Side-chain changes in an antibody Fv against a Klebsiella DUF4222 protein

The target was a DUF4222 domain-containing protein from Klebsiella: MFKLIQRGQLFADCHGWLVLIHSCDTRTVRYWRQGRINTTSIDRFNNDFEPLSHEEAQQIKADLEQSEHIKKLRSQRAA

The starting Fv, numbered sequentially along its heavy and light chains, was: VH: QVQLKESGPGILQPSQTLSLTCSFSGFSLFPDGISLSWIRQPSGKGLEWLAHIDYDDEIDYNPSLKSRLKISKDTSNNQVFLKITSVDTADTATYYCVQDQGQYWGQGTSVTVSS VL: DIVLTQSPGSLAVSLGQRATISCRASESLDLAGMNLLHWYQQKPGQPPKLLIYRASRRASGIPDRFSGSGSRTDFTLTINPVEADDVATYYCQQAYDAPITFGAGTKLEIK

The two are predicted to dock like this:
Amino acid sequence: MFKLIQRGQLFADCHGWLVLIHSCDTRTVRYWRQGRINTTSIDRFNNDFEPLSHEEAQQIKADLEQSEHIKKLRSQRAA
Amino acid sequence: QVQLKESGPGILQPSQTLSLTCSFSGFSLFPDGISLSWIRQPSGKGLEWLAHIDYDDEIDYNPSLKSRLKISKDTSNNQVFLKITSVDTADTATYYCVQDQGQYWGQGTSVTVSS
Amino acid sequence: DIVLTQSPGSLAVSLGQRATISCRASESLDLAGMNLLHWYQQKPGQPPKLLIYRASRRASGIPDRFSGSGSRTDFTLTINPVEADDVATYYCQQAYDAPITFGAGTKLEIK
């Protein structure tokens, strides 16, 4: 797996919910999603989560409370 | 309109298993992406988080209680369950189910463990 | 575990005055500029009610006299002006790391 996983980085889960990386070690990723800290294996994380583009990440950090779901962000761009 | 309601046994004896149900309406766990937590409060005391279940079956437990806790859900009936095994008097509390970053709380169900 | 220390444990404030409640975290609650600290109001016989989320955002339906401030480890709930309906216990809660933890509470009374 070649994805960089760092504290503060933004991902989306396979259902489109925004994920903010808390920490990562050799086996696990801890992340914040919808007011909860979760822990999952690196293998599951790499399979089920996608990184946001640099532009999307910057836009979301400017307006995080209205952009907790990537579908909402992407629909705003389409409108 | 979001509503949550807890139900439980009221009174138990030590060593029994506490079974709690949260029934909810006005949303679904999937596809609405909403998670539920159980939080308890002994009378006149502070709040203690117990467990959480997310829409995609991510589960987390308070590590101090993890060996005694089991959270589960029945999505078709809009219910989330919590079991606490081997109860003692320290488990006497009001138990709340809580949704959406703490915005919605049930009214709570009182549980007394009496010897 | 992240310990939240509230101060004072109780306070009495005259109607129309300002109440200030402090919450100090044992480690920073800042995740990428988001301060994951929430404030609740609880009246006897009722569940907690969310007042402030992410340190400074008012929950839906909460009047402007409730405000939150602070970052990292030091957070403040301000009630100004205090009204009779504000008699309650106030709790802070961190959502930064598991286990999720609460402060011990601050009881507000009217003088």
């Amino acid at each position: 797996m070649f994805k960089l996983i760092q504290r503060g980085q933004l991902f989306a889960d396979c259902h489109g919910w925004l994920v903010l990386i808390h920490s990562c070690d050799t086996r696990t990723v801890r992340y914040w999603r919808q007011g909860r800290i979760n822990t999952t294996s690196i293998d599951r994380f790499n399979n089920d989560f996608e990184p946001l583009s640099h532009e999307e990440a910057q836009q979301i950090k400017a307006d995080l409370e209205q952009s907790e779901h990537i579908k909402k962000l992407r629909s705003q761009r389409a409108a | 309109q979001v509503q949550l309601k807890e139900s439980g046994p009221g009174i138990l004896q030590p060593s029994q298993t506490l079974s709690l149900t949260c029934s909810f309406s006005g949303f679904s766990l999937f596809p609405d992406g909403i998670s539920l937590s159980w939080i308890r409060q002994p009378s006149g005391k502070g709040l203690e988080w117990l467990a959480h279940i997310d829409y995609d079956d991510e589960i987390d437990y308070n590590p101090s209680l993890k060996s005694r806790l089991k959270i589960s859900k029945d999505t078709s009936n809009n219910q989330v369950f919590l079991k606490i095994t081997s109860v003692d008097t320290a488990d006497t509390a009001t138990y709340y189910c809580v949704q959406d970053q703490g915005q919605y709380w049930g009214q709570g169900t009182s549980v007394t463990v009496s010897s | 575990d992240i310990v939240l220390t509230q101060s004072p444990g109780s306070l009495a404030v005259s109607l129309g005055q300002r109440a200030t409640i402090s919450c100090r975290a044992s480690e920073s609650l800042d995740l990428a500029g988001m301060n994951l600290l929430h404030w609740y109001q609880q009246k006897p016989g009722q569940p907690p009610k969310l007042l402030i989320y992410r340190a400074s955002r008012r929950a839906s339906g909460i009047p402007d006299r409730f405000s939150g401030s602070g970052s990292r480890t030091d957070f403040t709930l301000t009630i100004n002006p205090v009204e009779a309906d504000d008699v309650a216990t106030y709790y802070c809660q961190q959502a930064y790391d598991a286990p999720i933890t609460f402060g011990a509470g601050t009881k507000l009374e009217i003088k």

All structures and all shifts in binding described here were computed predictions, and none was checked by experiment.

1. Should the binder carry light L36I, its affinity was predicted to hold about steady. The leucine in CDR-L1 lay against target W32, and isoleucine did the same, suggesting that either aliphatic shape could cover the indole ring. Elsewhere, heavy D100 met target R36 and heavy Q101 drew away from target G35. The starting design remained the current lead.

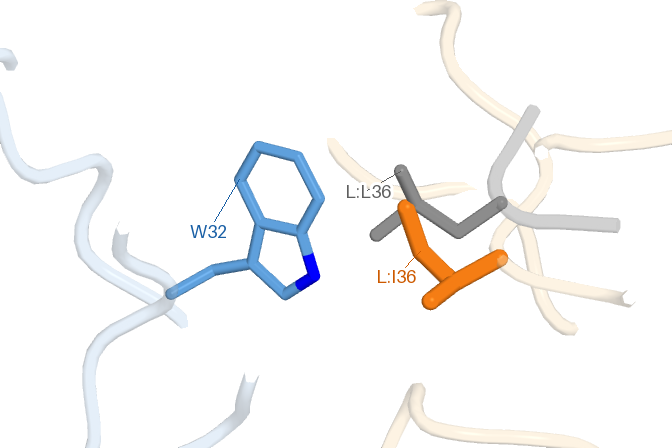
Light L36I beside target W32, with the old side chain in gray, the new one in orange and the target in blue. Throughout, dashed lines are the polar contacts of just the one model drawn; the discussion ignores those that don't recur across predictions.

2. The binder with light A98L was predicted to outbind the current lead. Alanine at this CDR-L3 position only grazed target R30 and I37, whereas the longer leucine rested against both. Hydrogen bonds also appeared from heavy D60 to the backbone of target T39 and from the backbone of light Y96 to target H22, although heavy Q101 lost its packing against target Q34. Leucine probably filled nonpolar space that a methyl group could not reach. This variant became the current lead.

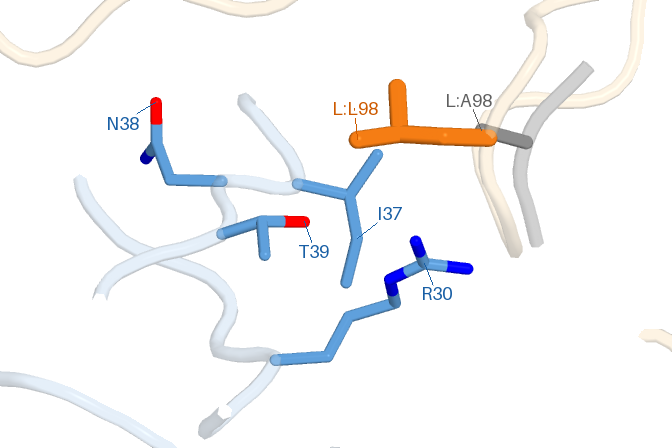
Light A98L with target R30, I37, N38 and T39.

3. Heavy D54H, when modelled in the current lead, seemed unfavorable to binding. The CDR-H2 aspartate had formed a salt bridge with target R33 and a hydrogen bond to target N38. Histidine leaned against the arginine and bonded to target Q34 instead, while light L98 slipped from target R30. A largely neutral ring was presumably a poor substitute for a carboxylate beside a positive charge. The aspartate was kept.

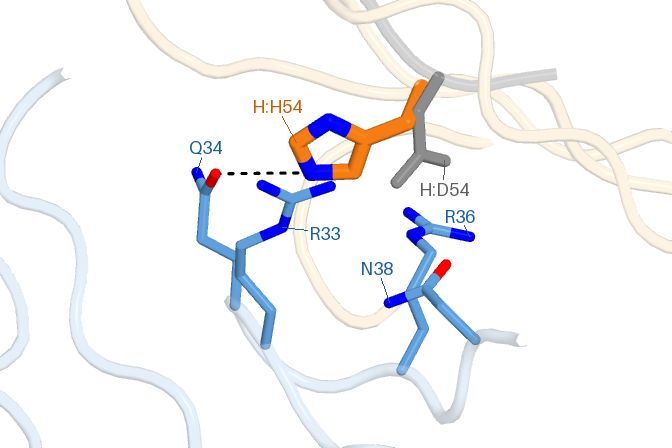
Heavy D54H with target R33, Q34, R36 and N38.

4. The light L98S variant was compared with the current lead, and its predicted binding was judged worse. Serine scarcely reached target R30 and I37, which leucine had covered, and heavy D60 lost its hydrogen bonding to target T39. A short, polar side chain has little to offer an isoleucine, so the result supported the idea that nonpolar bulk was useful here. Leucine stayed.

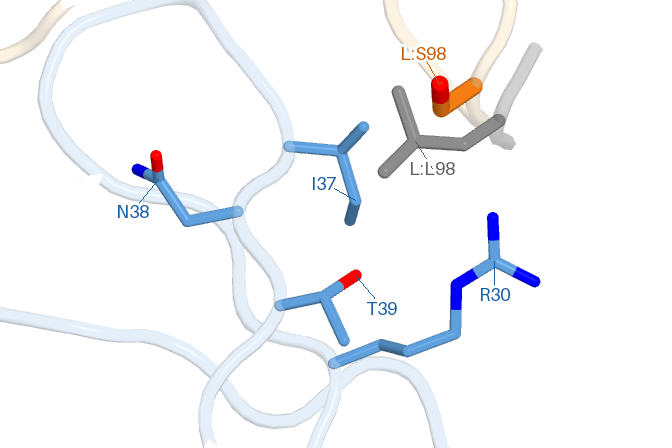
Light L98S with target R30, I37, N38 and T39.

5. For light I100E, the prediction read: probably a better binder. The CDR-L3 isoleucine had made only glancing contact with target I37, but glutamate formed a salt bridge with target R36. Light L31 also settled against target H22. The new charge pair apparently outweighed the packing lost between heavy Y55 and target R33 and between light L98 and target R30. The change joined light A98L in the current lead.

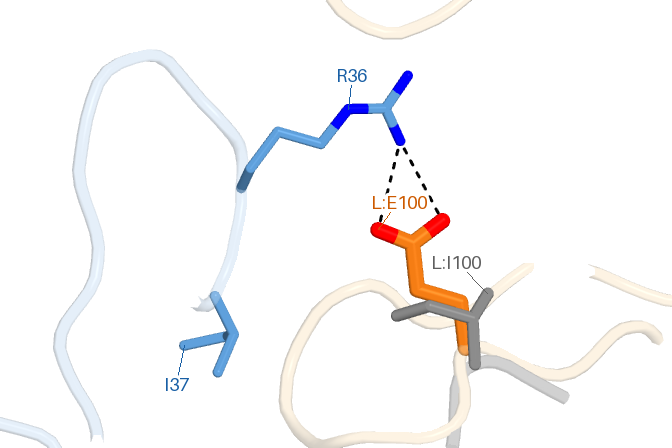
Light I100E with target R36 and I37.

6. With heavy Q103E, the binder was expected to bind about as tightly as the current lead. Neither glutamine nor glutamate at this CDR-H3 position kept a lasting contact with the target, so the added charge had no evident partner. Heavy Y55 regained target R33 and light L98 regained target R30, without a discernible benefit. The change was set aside.

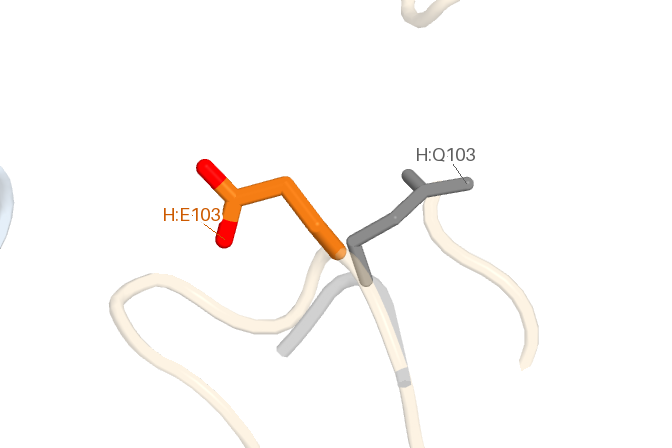
Heavy Q103E, with no target residue near enough to be drawn.

7. Should the binder carry heavy I34L, its computed affinity would stay much the same. The CDR-H1 isoleucine had no persistent target partner, and leucine merely brushed target Q34. Exchanging these similar hydrophobic residues left the other contacts undisturbed, and the current lead was unchanged.

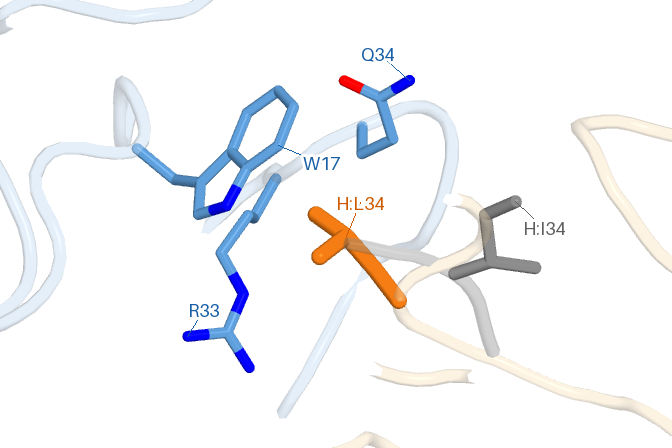
Heavy I34L with target W17, R33 and Q34.

8. The binder with light R57N, Y96D and L98A was predicted to underperform the current lead by a wide margin. In CDR-L2, asparagine reduced a salt bridge with target E65 to a hydrogen bond. In CDR-L3, aspartate could hydrogen-bond to target H22, but it lacked the tyrosine's packing against that residue and its bond to target R7. Alanine gave up target I37, and heavy D60 lost its hold on target N38 and T39. Each loss was a plausible cost, but this variant could not separate them. All three changes were discarded.

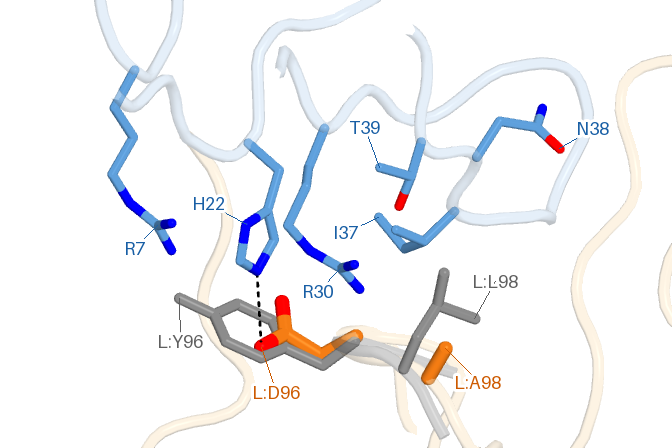
Light Y96D and L98A with target R7, H22, R30, I37, N38 and T39.

9. Placed in the current lead, heavy Y55L appeared to weaken predicted binding. The CDR-H2 tyrosine had lain against target H15 and W17 while hydrogen-bonding to target D13. Leucine engaged target R33 instead, through packing and a backbone hydrogen bond, and heavy D56 bonded to target H15. These replacements seemed insufficient, probably because tyrosine supplied both a ring for the aromatic neighbors and a hydroxyl for the acid. Tyrosine was retained.

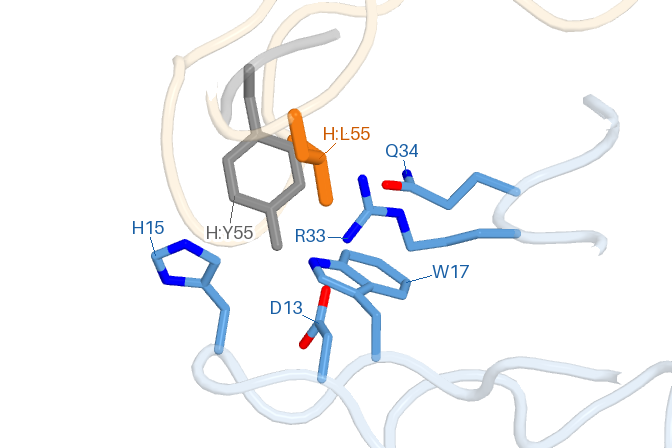
Heavy Y55L with target D13, H15, W17, R33 and Q34.

10. The variant combining heavy G33S, S35K and D60S was set against the current lead, and its modelled binding was judged far worse. In CDR-H1, position 33 had no stable target contact before or after, while the new lysine reached the backbone of target R33 and lay along target R36. In CDR-H2, serine surrendered the aspartate's close fit with target N38 and T39, including hydrogen bonding to the latter. That loss may have mattered, as may placing a positive charge among arginines or removing a flexible glycine. No cause was isolated, and none of the changes was kept.

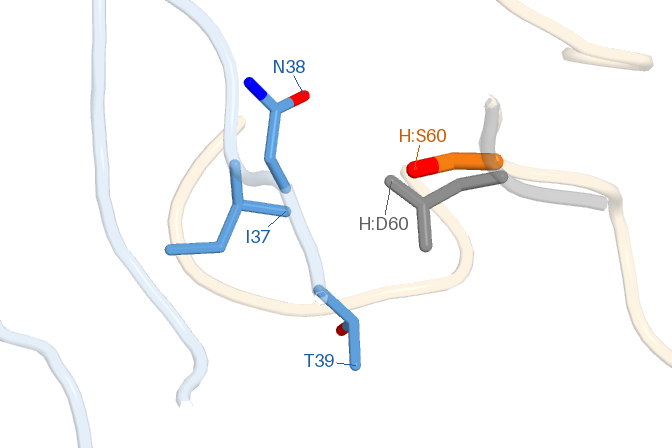
Heavy D60S with target I37, N38 and T39.

11. With heavy P31Y, heavy D60T and light A32L, the binder was expected to bind less tightly. The CDR-H1 tyrosine lost the proline's faint contact with target W17. Threonine preserved much of the aspartate's engagement with target N38 and T39, and the CDR-L1 leucine added target K61 and L64 to an existing contact with target L20. New backbone bonds formed to target W32, but light M34 left that ring, and light L31 and Y96 lost contacts with target H22. This mixed exchange did not clearly explain the decline. The current lead stood.

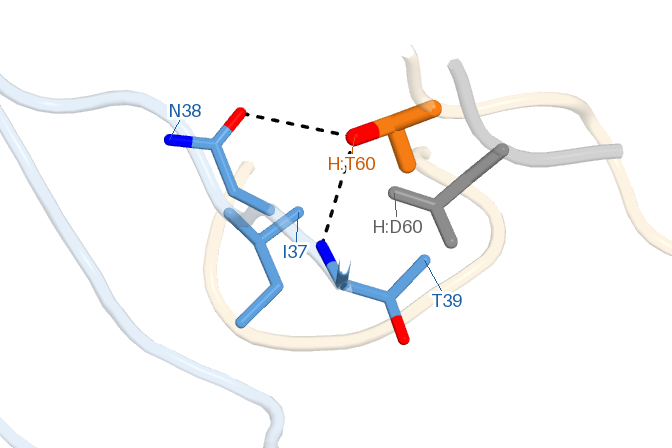
Heavy D60T with target I37, N38 and T39.

12. Should the binder carry heavy S37N, heavy D60N and light L98H, its affinity was predicted to remain roughly level. Heavy N37, in CDR-H1, maintained the serine's hydrogen bond to target R36, whereas heavy N60 largely let go of target N38 and T39. Histidine still covered target I37 and also bonded to its backbone, and heavy E58 gained packing against target N38 and T40. Gains may have offset losses, and the heavy D60 contacts appeared dispensable in this combination. The changes were not carried forward.

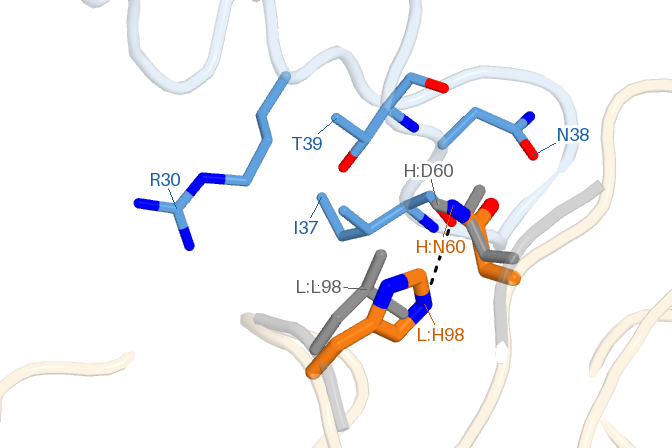
Heavy D60N and light L98H with target R30, I37, N38 and T39.

13. The binder with light L98A alone was computed to fall short of the current lead. Restoring alanine removed the contact with target I37, and heavy D60 lost much of its grip on target N38 and T39. As with serine, shrinking this light-chain residue disturbed the heavy chain too, suggesting that leucine helped seat both chains along the same target strand. Leucine was again retained.

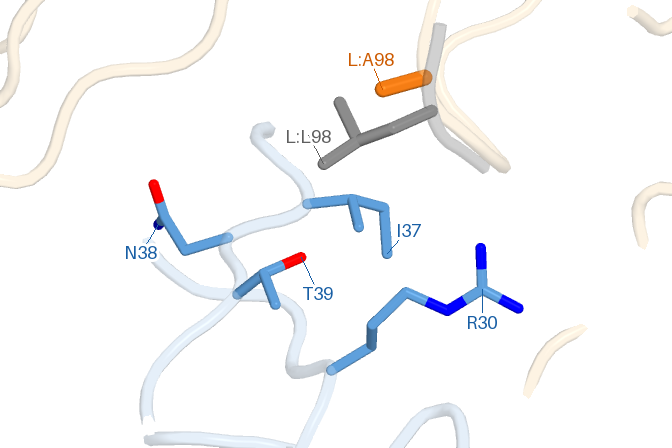
Light L98A with target R30, I37, N38 and T39.

14. Heavy S35G, G102P and Q103E, modelled together in the current lead, seemed favorable to binding. None of these positions, the first in CDR-H1 and the others in CDR-H3, made more than marginal target contact before or after. Around them, the backbone of heavy G33 bonded to target R33, heavy H52 met target R36, and heavy D54 closed against target N38. Heavy S37 lost its bond to target R36, and heavy D56 lost its salt bridge to target R33 and backbone bond to target R44. Glycine and proline may have reshaped the loops, although no single change could be credited, and heavy Q103E alone had been about neutral. All three entered the current lead.

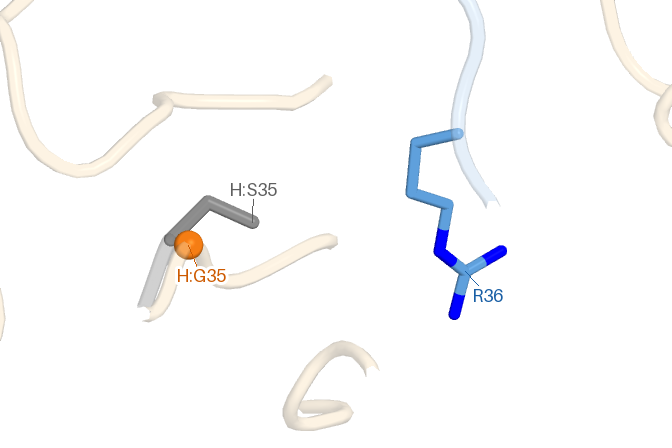
Heavy S35G with target R36.

15. The heavy Q101N variant was weighed against the current lead, and its predicted binding was judged about equivalent. The CDR-H3 glutamine had touched target Q34 and bonded to the backbone of target G35. The shorter asparagine kept the former contact and moved its hydrogen bond to target Q34, while heavy E103 gained a salt bridge with target R36. Either amide seemed adequate for this target loop, and glutamine stayed.

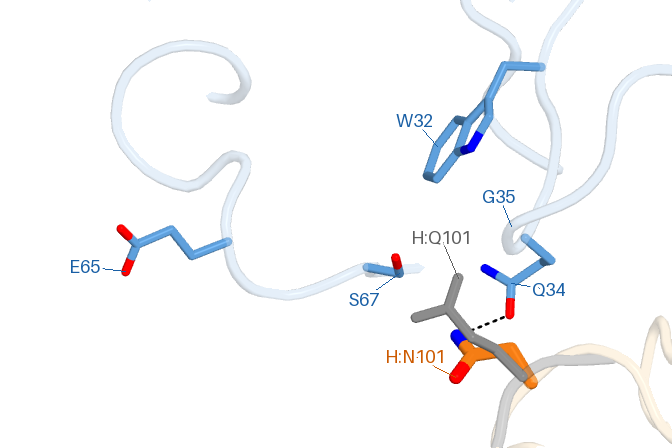
Heavy Q101N with target W32, Q34, G35, E65 and S67.

16. With heavy Y55V, the binder was expected to bind much less tightly. Valine still touched target H15, but lost the tyrosine's hydrogen bond to target D13 and its packing against target W17 and R33. Heavy F30 also left target H15, and heavy D54 left target N38. New hydrogen bonds from heavy D32, G33 and D56 apparently did not compensate. Together with the leucine variant, this implied that hydrophobicity alone could not replace tyrosine's reach, ring and hydroxyl. The change was rejected.

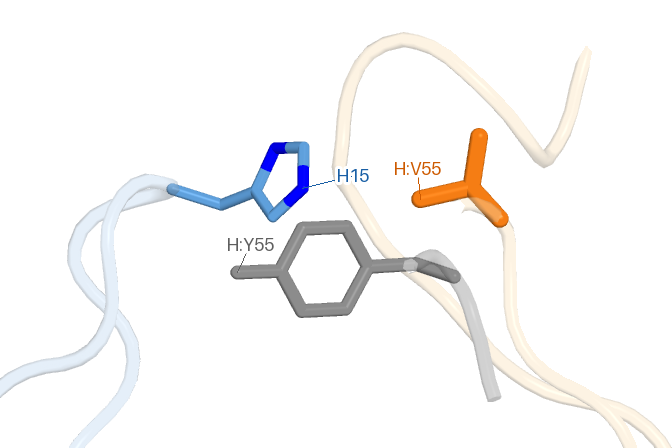
Heavy Y55V with target H15, the old binder laid onto the new pose.

17. For heavy D32K, the prediction read: probably a worse binder. The CDR-H1 aspartate only skimmed target W17, and lysine lay just as loosely near target W17 and Q34, so direct contacts explained little. Elsewhere, heavy G33 lost its backbone bond to target R33, heavy D54 its packing against target N38, and light L31 its contact with target R7, although heavy D56 recovered interactions with target R33 and R44. The cost may have been indirect. Aspartate was kept.

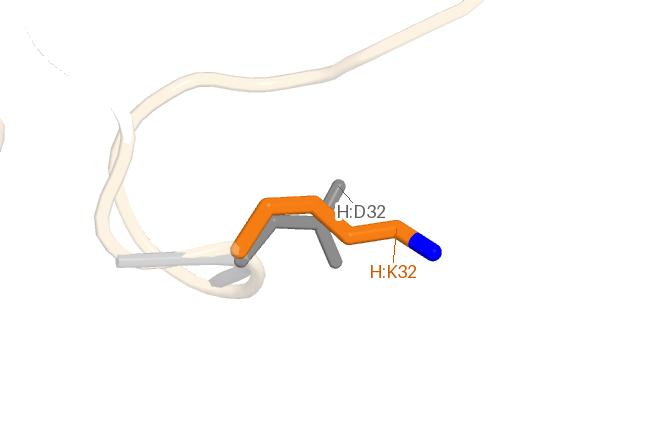
Heavy D32K, with no target residue near enough to be drawn.

18. With heavy D32H, the binder was expected to bind less tightly. Histidine, too, only brushed target W17 and Q34. The same heavy G33 and D54 contacts disappeared, while heavy D56 again paired with target R33. Since histidine is mostly neutral, added positive charge could hardly explain both results. More plausibly, aspartate supported the loop's shape or complemented the basic surface nearby. The current lead was unchanged.

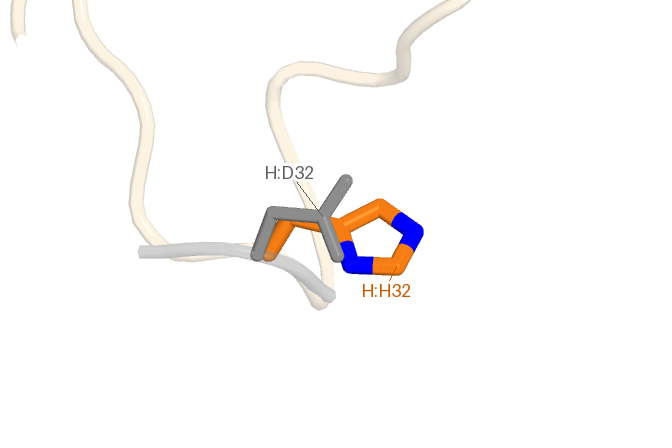
Heavy D32H, with no target residue near enough to be drawn.

The best design overall was variant 14, which carried light A98L and I100E with heavy S35G, G102P and Q103E. It had a confidently modelled interface and was predicted to bind far better than the starting Fv. Its sequence was: VH: QVQLKESGPGILQPSQTLSLTCSFSGFSLFPDGIGLSWIRQPSGKGLEWLAHIDYDDEIDYNPSLKSRLKISKDTSNNQVFLKITSVDTADTATYYCVQDQPEYWGQGTSVTVSS VL: DIVLTQSPGSLAVSLGQRATISCRASESLDLAGMNLLHWYQQKPGQPPKLLIYRASRRASGIPDRFSGSGSRTDFTLTINPVEADDVATYYCQQAYDLPETFGAGTKLEIK

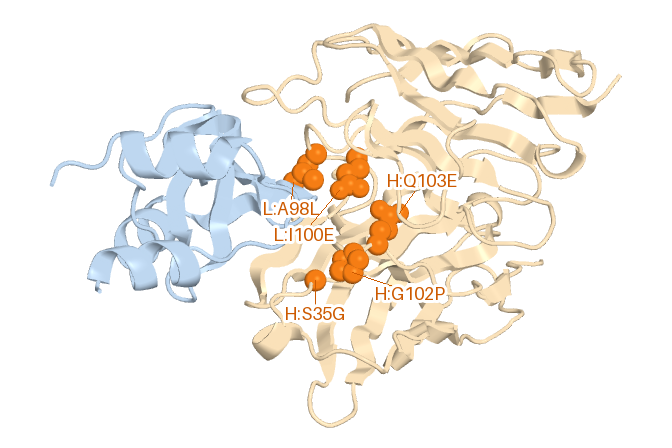
The whole final complex, with the target in pale blue, the binder in pale orange and the side chains that differ from the start as orange spheres.

Against this target, the predictions most clearly favored tyrosine at heavy 55, spanning target D13, H15 and W17, and leucine at light 98, covering target I37. They also favored acids positioned to pair with arginines: aspartate at heavy 54 for target R33, and glutamate at light 100 for target R36. An acid without a partner brought no predicted gain.

Other preferences were less certain because they rested on combined changes. These included light Y96 against target R7 and H22, light R57 opposite target E65, heavy D60 along target N38 and T39, and the set of heavy G35, P102 and E103. Conservative exchanges were tolerated at light 36, heavy 34 and heavy 101. The predictions disfavored small residues at light 98, aliphatic ones at heavy 55, histidine at heavy 54, and lysine or histidine in place of heavy D32, even though that aspartate hardly met the target.